User: The target is urea amidohydrolase from the Brucella/Ochrobactrum group.

Target sequence: MEVLMHLTGYGENFIRSDRSTRLFRGNQLLAAGSEDNYITVDLSEAGCYDAAVYLRFLFGAGISLNTLRGTSSQNWIPILNFRAGEQWNGYSALPFGKAIGFYDVQAGHIFHAAISLGDVHIRGVHGGKLGQNWQDRINLTRVLPYSSRNPDGSFNYDRRKIYVYISKL

Starting binder: MVELSKFAKEVLKQARKYAKKGKDEALIIHYYFVYQQAKENPDSEDEQELYREITEIMKEAGLADEVKRAN

Co-folded model of the target and the binder:
């Protein structure tokens, strides 16, 4: 079943605004300093991929309006193309505002995406310990401590072997 | 002496608001936003001055360790 991104009137206003307005809104959403800046203000029923892509769009990623509005949550995965991105080493600072993808090695697919807050923190929705509620500022090194890291750069997480990727998008 | 753009002034105003309210996490996130913009735009006097200004706000708020971690 395909589920499209559900923009509120607020979200619709921002995707049509100029670059500076979009950048400022993206920063407000990631800061989440008040309820007016939670993702649900802009996206009423956001999946984790939708939220990540919306933020990438606000920050100027090369996503057309038609693509943004017409792509189902499942189809964002190939567009984000996490496997072509940089693999996170478990301690380096994450680039602010980039989409962070979590790859299950055994299942052979991405199972969650979030957005970097800089340093080692993320925000996301519907990802459990990897970002369940937008207002939660997740310290990724607490969820994926260095002791859970394997020699190949993967992490042991919730009985899975996972890679963490930074999307180039 | 560089006059900041309207955008940069609004960002700083929001950062000062968070600092005054003690919303350290929101201020840190504003800092990383500005840091990334400055890094991507090394020739922009506006972005560089914005970064210097927010860095001082971070230090005044007792968040100098976050500045060191970013750099």
């Amino acid at each position: 079943m395909e589920v499209l991104m559900h923009l509120t009137g607020y979200g619709e206003n921002f995707i049509r605004s100029d670059r500076s307005t979009r950048l400022f809104r993206g920063n407000q959403l990631l800061a989440a300093g008040s309820e007016d800046n939670y993702i649900t203000v802009d996206l009423s029923e956001a999946g984790c991929y939708d939220a990540a892509v919306y933020l990438r769009f606000l920050f100027g990623a090369g996503i057309s309006l038609n693509t943004l509005r017409g792509t189902s949550s499942q189809n964002w995965i190939p567009i984000l193309n996490f496997r072509a991105g940089e693999q996170w080493n478990g301690y380096s600072a994450l680039p602010f505002g980039k989409a962070i993808g979590f790859y299950d090695v055994q299942a052979g697919h991405i199972f969650h995406a979030a957005i970097s807050l800089g340093d080692v923190h993320i925000r996301g929705v519907h990802g459990g310990k990897l970002g369940q509620n937008w207002q939660d500022r997740i310290n990724l090194t607490r969820v994926l401590p260095y002791s859970s890291r394997n020699p190949d750069g993967s992490f042991n997480y919730d009985r899975r072997k996972i890679y963490v990727y930074i999307s180039k998008l | 002496m560089v006059e900041l753009s309207k955008f940069a002034k609004e960002v700083l105003k929001q950062a000062r608001k968070y600092a005054k309210k003690g919303k350290d996490e929101a201020l840190i996130i504003h800092y990383y936003f500005v840091y990334q913009q400055a890094k991507e735009n090394p020739d922009s006097e506006d972005e560089q001055e914005l970064y210097r200004e927010i860095t001082e706000i971070m230090k005044e708020a007792g968040l100098a360790d976050e500045v060191k971690r970013a750099n």

All structures here are computed, so every effect on binding is a prediction rather than a measurement.

What does p.His30Gln do in the binder's second helix?

Expert: This candidate is predicted to bind more tightly and becomes the baseline. His30 packs against target Asn27 and hydrogen-bonds to it, while glutamine keeps only the hydrogen bond. A slimmer, flexible polar side chain may fit more easily than the ring.

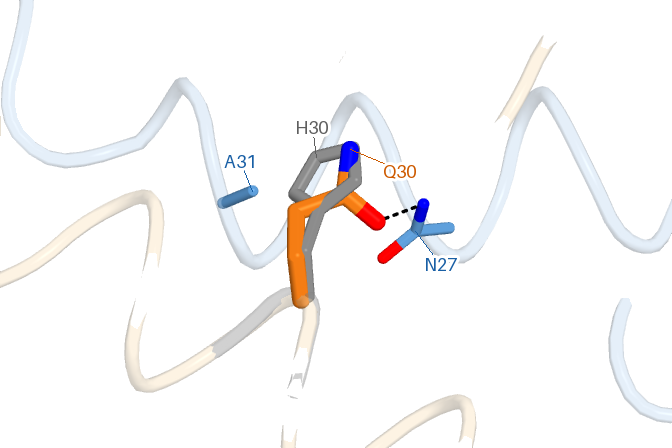
The p.His30Gln substitution near target Asn27 and Ala31, with the old side chain gray, the new one orange and target residues blue. Each close-up shows one of several predicted models, with close polar atoms joined by dashes; a bond that most other predictions lack is treated as absent in the text.

User: What about p.Gln30Arg at the same position?

Expert: Computed binding goes down sharply, so Gln30 stays. Glutamine hydrogen-bonds to target Asn27, whereas the arginine candidate has no reliable placement. Its length and charge may be hard to accommodate here.

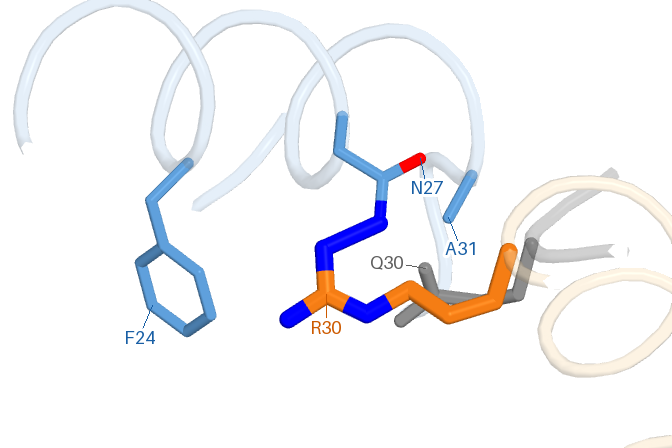
Binder p.Gln30Arg with target Phe24, Asn27 and Ala31.

User: How does p.Glu25Met, earlier in that helix, fare?

Expert: It is predicted to bind much more weakly and is dropped. Glu25 lies against target Arg137 and forms a salt bridge with it. Neutral methionine cannot pair charges, a plausible cause, although its own contacts are uncertain.

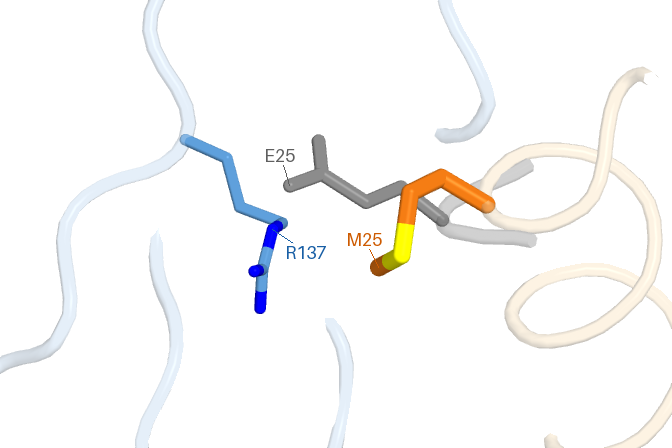
Binder p.Glu25Met beside target Arg137.

User: And p.Glu40Gly, toward the helix's other end?

Expert: Computed binding falls steeply, and Glu40 remains. It only grazes target Lys98, so contacts explain little, and the candidate has no dependable pose. Glycine's flexibility may destabilize the helix.

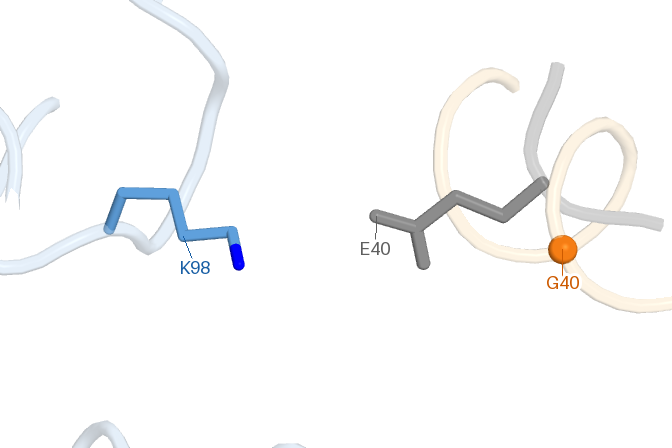
Binder p.Glu40Gly with target Lys98.

User: What happens with p.Phe33Met, midway along the helix?

Expert: The candidate is predicted to bind far more weakly, so Phe33 is retained. The ring contacts target Asn27, Phe59 and Phe96. Methionine keeps Asn27 and Phe96 but loses Phe59, suggesting that a flexible hydrophobic chain fills this aromatic site less well.

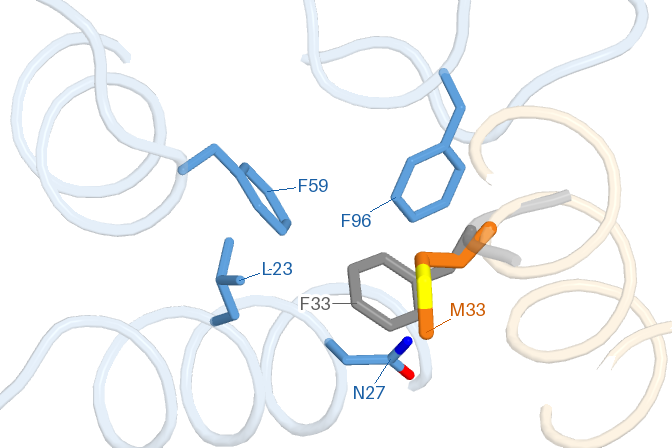
Binder p.Phe33Met among target Leu23, Asn27, Phe59 and Phe96.

User: What does p.Glu25Asp do?

Expert: Computed binding goes down, and the baseline keeps glutamate. Both acids pack against target Arg137 and form the salt bridge, so the contacts do not explain the difference. The shorter aspartate may pair at a less favorable geometry.

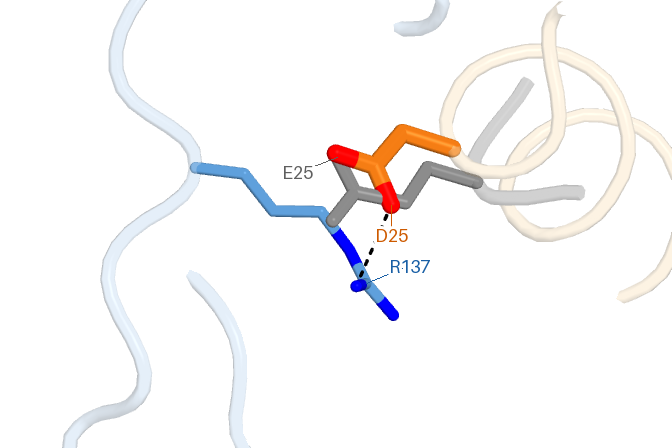
Binder p.Glu25Asp next to target Arg137.

User: How about p.Glu10Arg/p.Ala26Ser, in the first and second helices?

Expert: Computed binding goes up, and both substitutions enter the baseline. Arg10 rests against target Phe24, as glutamate does. Ser26 preserves alanine's packing with target Ala31 and adds a hydrogen bond to its backbone, while binder Tyr32 loses contact with target Phe96. The added hydroxyl may help, but neither substitution can be credited alone.

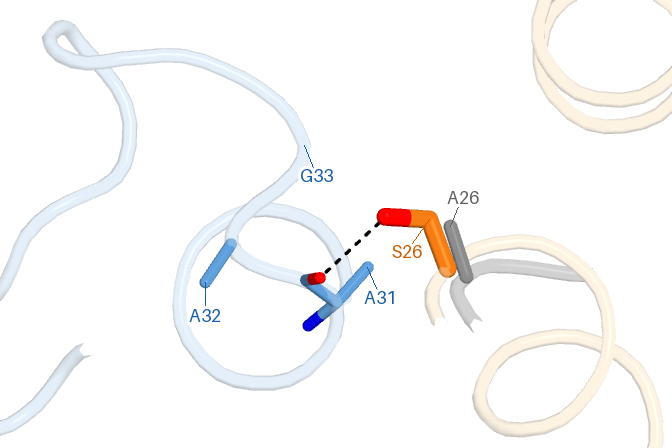
Binder p.Ala26Ser with target Ala31, Ala32 and Gly33.

User: What is the effect of p.Phe33Asp?

Expert: A large drop in computed binding rules it out. Phe33 now touches target Leu23, Asn27, Phe59 and Phe96, while the aspartate candidate cannot be placed with confidence. Burying a charge among mostly nonpolar neighbors is probably costly.

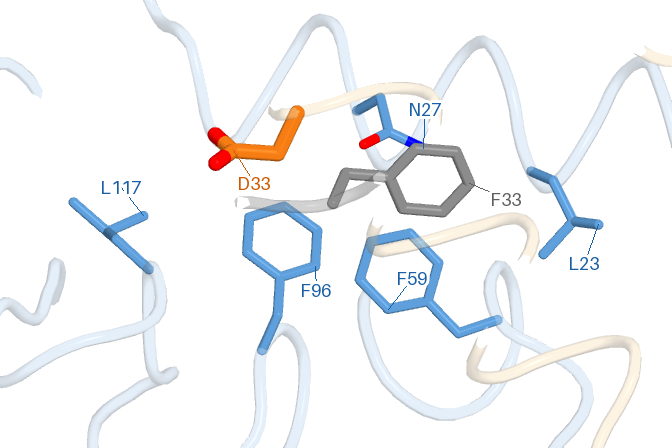
Binder p.Phe33Asp amid target Leu23, Asn27, Phe59, Phe96 and Leu117.

User: And p.Glu25Gln?

Expert: This one is predicted to bind much more weakly, leaving the baseline unchanged. Glu25 packs against target Arg137, though this baseline's model shows no salt bridge. Glutamine gives no trustworthy pose despite its similar size, which suggests that the negative charge still matters.

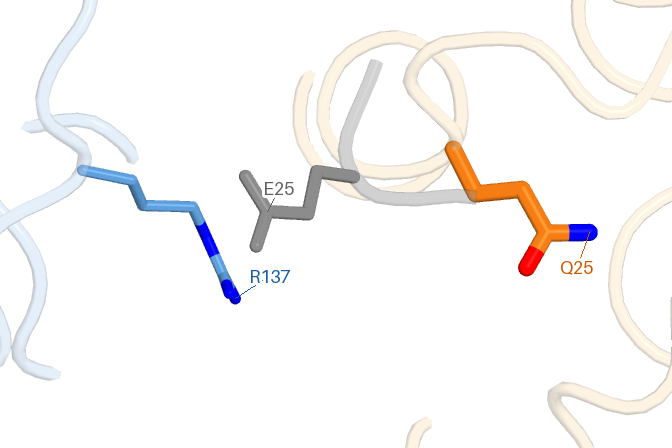
Binder p.Glu25Gln laid onto the earlier design's pose, beside target Arg137.

User: How does p.Gln30Arg behave on this baseline?

Expert: Computed binding again goes down sharply, and glutamine stays. Gln30 now only brushes target Asn27 and Ala31, yet arginine still leaves the complex uncertain. That points to arginine's bulk or charge more than to a lost glutamine contact.

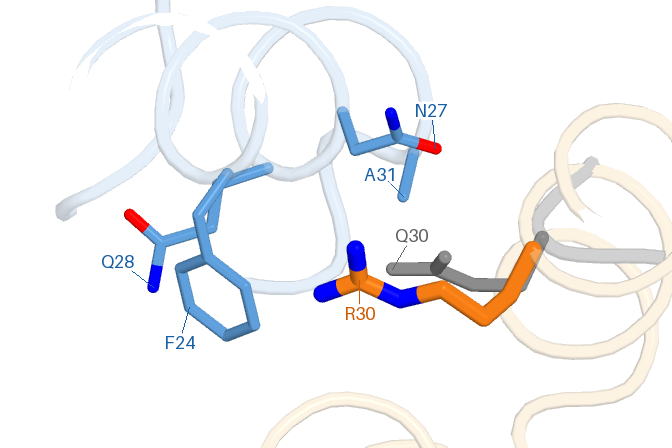
Binder p.Gln30Arg near target Phe24, Asn27, Gln28 and Ala31.

User: What about its neighbor, with p.Ile29Met?

Expert: The candidate is predicted to bind far more weakly and is set aside. Ile29 sits against target Leu30, Ala31, Phe96 and Leu117, whereas methionine yields no reliable arrangement. Isoleucine's compact, branched shape may suit this hydrophobic patch better.

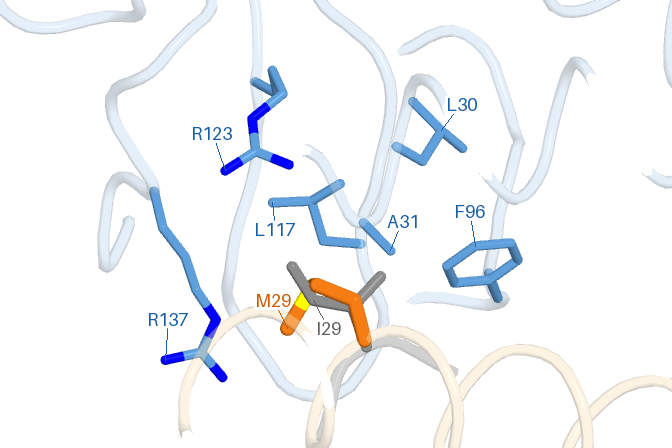
Binder p.Ile29Met with target Leu30, Ala31, Phe96, Leu117, Arg123 and Arg137.

User: What comes of p.Leu63Phe, in a binder loop?

Expert: It is predicted to bind more tightly, so Phe63 is carried forward. Neither side chain makes steady contact with the target. Elsewhere, binder Ile29 gains packing with target Arg137, and binder Tyr32 regains target Phe96. The ring may act indirectly through the binder's own packing, but the contacts do not establish how.

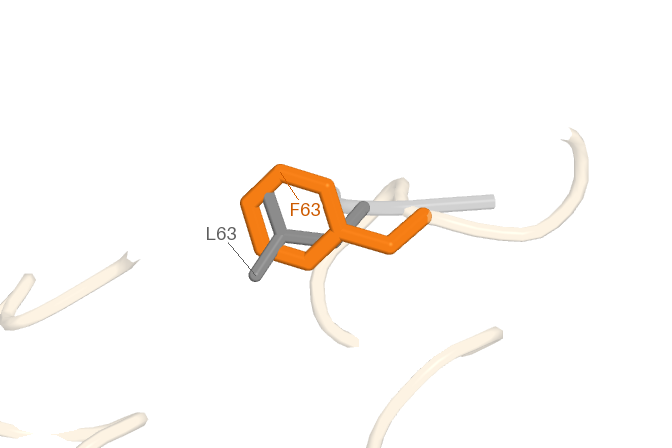
Binder p.Leu63Phe, with no target residue close enough to draw.

User: How does p.Ser26Phe turn out?

Expert: Computed binding drops a long way, and serine is kept. Phenylalanine touches target Ala31 but loses serine's hydrogen bond to that backbone. Binder Tyr18 also loses Ala31, and binder Ile29 loses target Leu117 and Arg137. Binder Gln30 gains a hydrogen bond to target Asn27 and binder Glu40 a salt bridge to target Lys98, so the bulky ring may shift the whole interface.

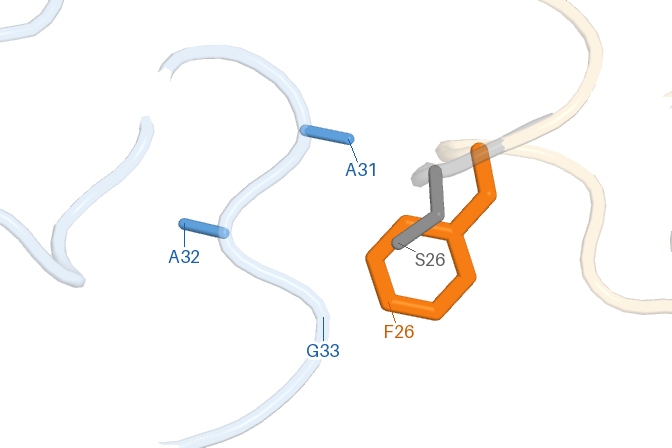
Binder p.Ser26Phe alongside target Ala31, Ala32 and Gly33.

User: And p.Phe33Val?

Expert: With valine, the binder is predicted to bind much more weakly, so the baseline stands. No dependable pose emerges. Valine is probably too short to span target Leu23, Asn27, Phe59 and Phe96 as the ring does.

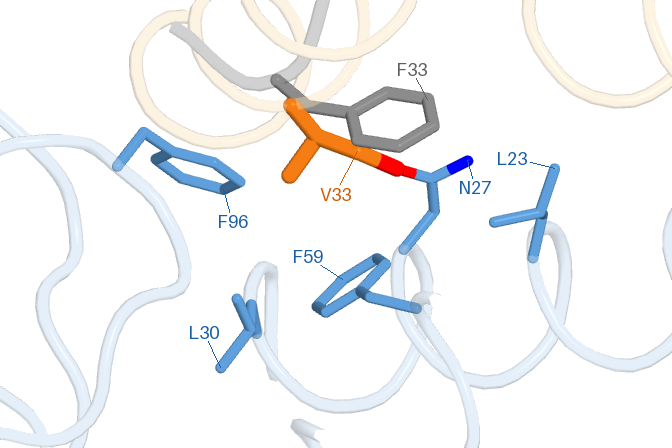
Binder p.Phe33Val among target Leu23, Asn27, Leu30, Phe59 and Phe96.

User: What does p.Glu25Arg/p.Ser26Asn do?

Expert: Computed binding goes down heavily, and neither substitution is kept. Arg25 still touches target Arg137, but two positive charges replace the salt bridge. Asn26 only skims target Ala31, without the backbone hydrogen bond. Binder Tyr18 loses Ala31 and binder Ile29 loses Arg137, while binder Gln30 and Glu40 gain bonds to target Asn27 and Lys98, respectively. Repulsion and the missing hydrogen bond could both contribute.

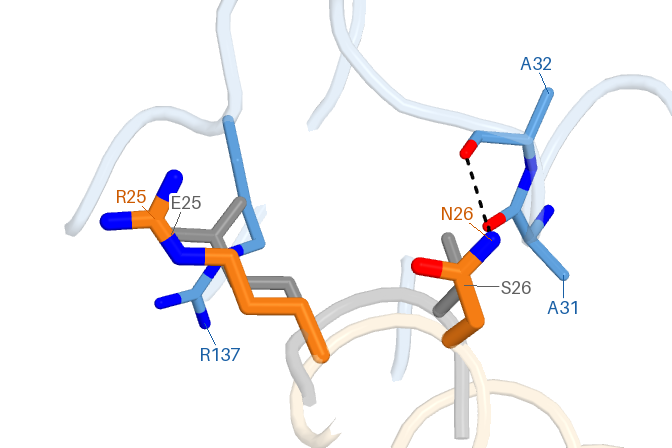
Binder p.Glu25Arg/p.Ser26Asn with target Ala31, Ala32 and Arg137.

User: What about p.Phe33Leu?

Expert: It is predicted to bind far more weakly, so phenylalanine remains. The candidate's placement is unresolved. Leucine is sizable and hydrophobic, but lacks the flat aromatic face that seems to suit target Phe59 and Phe96.

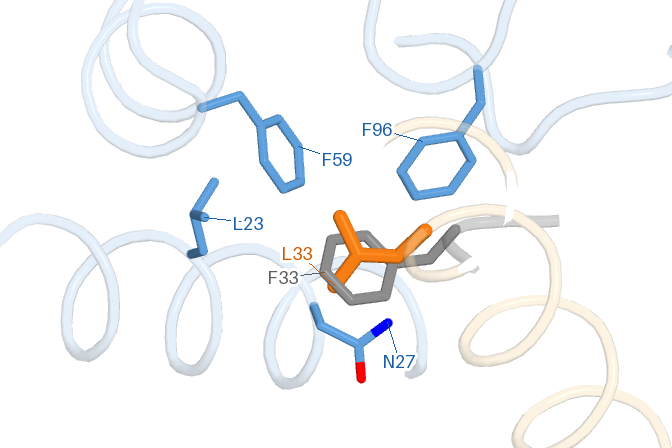
Binder p.Phe33Leu near target Leu23, Asn27, Phe59 and Phe96.

User: In the first helix, how does p.Val11Ala fare?

Expert: Computed binding falls sharply, and Val11 stays. Valine packs against target Phe24, which alanine scarcely reaches, and binder Ile29 also loses target Arg137. Removing two methyl groups probably leaves the Phe24 ring less well covered.

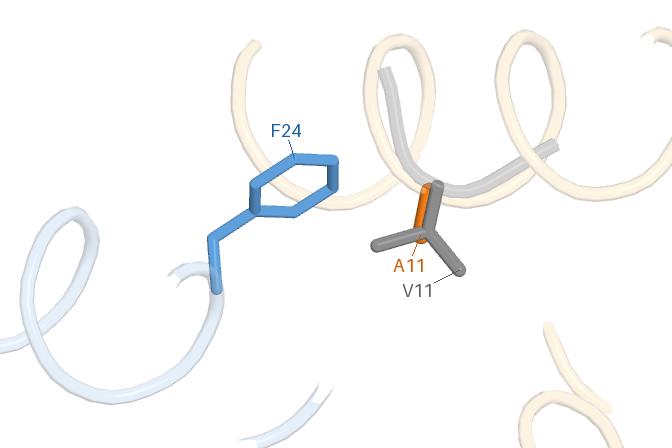
Binder p.Val11Ala beside target Phe24.

User: What happens with p.Gln30Thr?

Expert: The candidate is predicted to bind more tightly and becomes the baseline. Where glutamine only brushes target Asn27 and Ala31, threonine packs against Asn27 and hydrogen-bonds to it. Binder Gln14 gains packing with target Phe24, as does binder Ser26 with Ala31. A short polar side chain may let the surfaces settle closer.

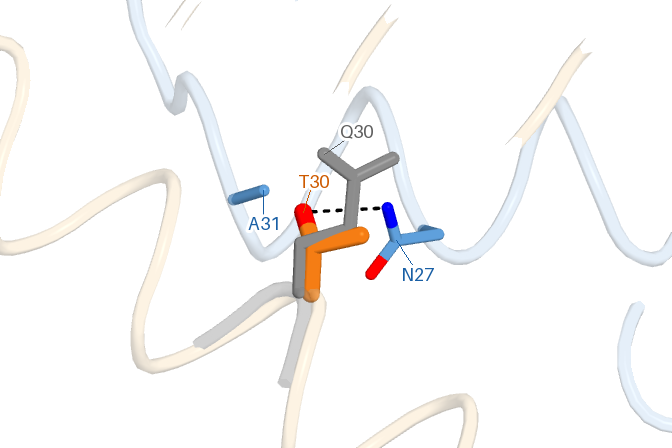
Binder p.Gln30Thr with target Asn27 and Ala31.

User: Which design is best overall?

Expert: The one carrying p.Glu10Arg/p.Ala26Ser/p.His30Thr/p.Leu63Phe relative to the start. It is predicted to bind much more tightly than the starting binder, with a confidently modeled interface.

Final sequence: MVELSKFAKRVLKQARKYAKKGKDESLIITYYFVYQQAKENPDSEDEQELYREITEIMKEAGFADEVKRAN

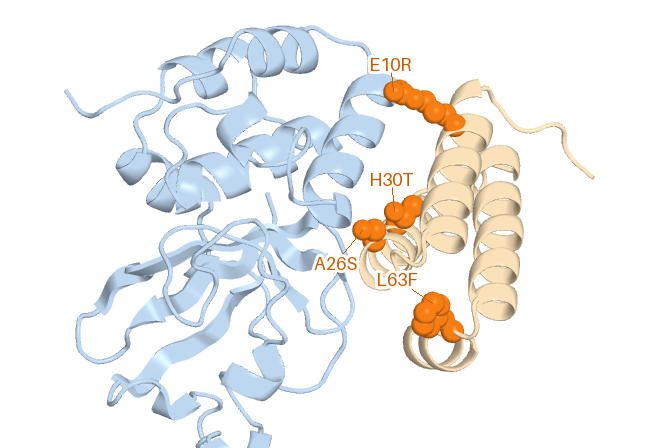
The whole final complex, with the target pale blue, the binder pale orange and side chains that differ from the start as orange spheres.

User: What does this target want from a binder?

Expert: The predictions favor a closely fitted hydrophobic center on the binder's second helix: aromatic Phe33 against target Leu23, Phe59 and Phe96, and branched Ile29 against target Leu30, Ala31, Phe96 and Leu117. From the first helix, Phe7, Arg10, Val11 and Gln14 cover target Phe24.

Around that center, they favor glutamate at binder position 25 for target Arg137, and a small, neutral hydrogen-bonding residue at 30 for target Asn27. Serine at 26 suits the backbone of target Ala31, though its gain is seen only together with Arg10. Phe63 appears to help from outside the interface. Binder Tyr32 and Gln36 also contact target Phe96, and binder Arg69 pairs with target Asp119, but no candidate tests them.

The predictions argue against replacing Phe33 or Ile29 on hydrophobicity alone, shortening or removing the acid at 25, adding bulk at 26, placing arginine at 30, shrinking Val11, or putting glycine at helical position 40.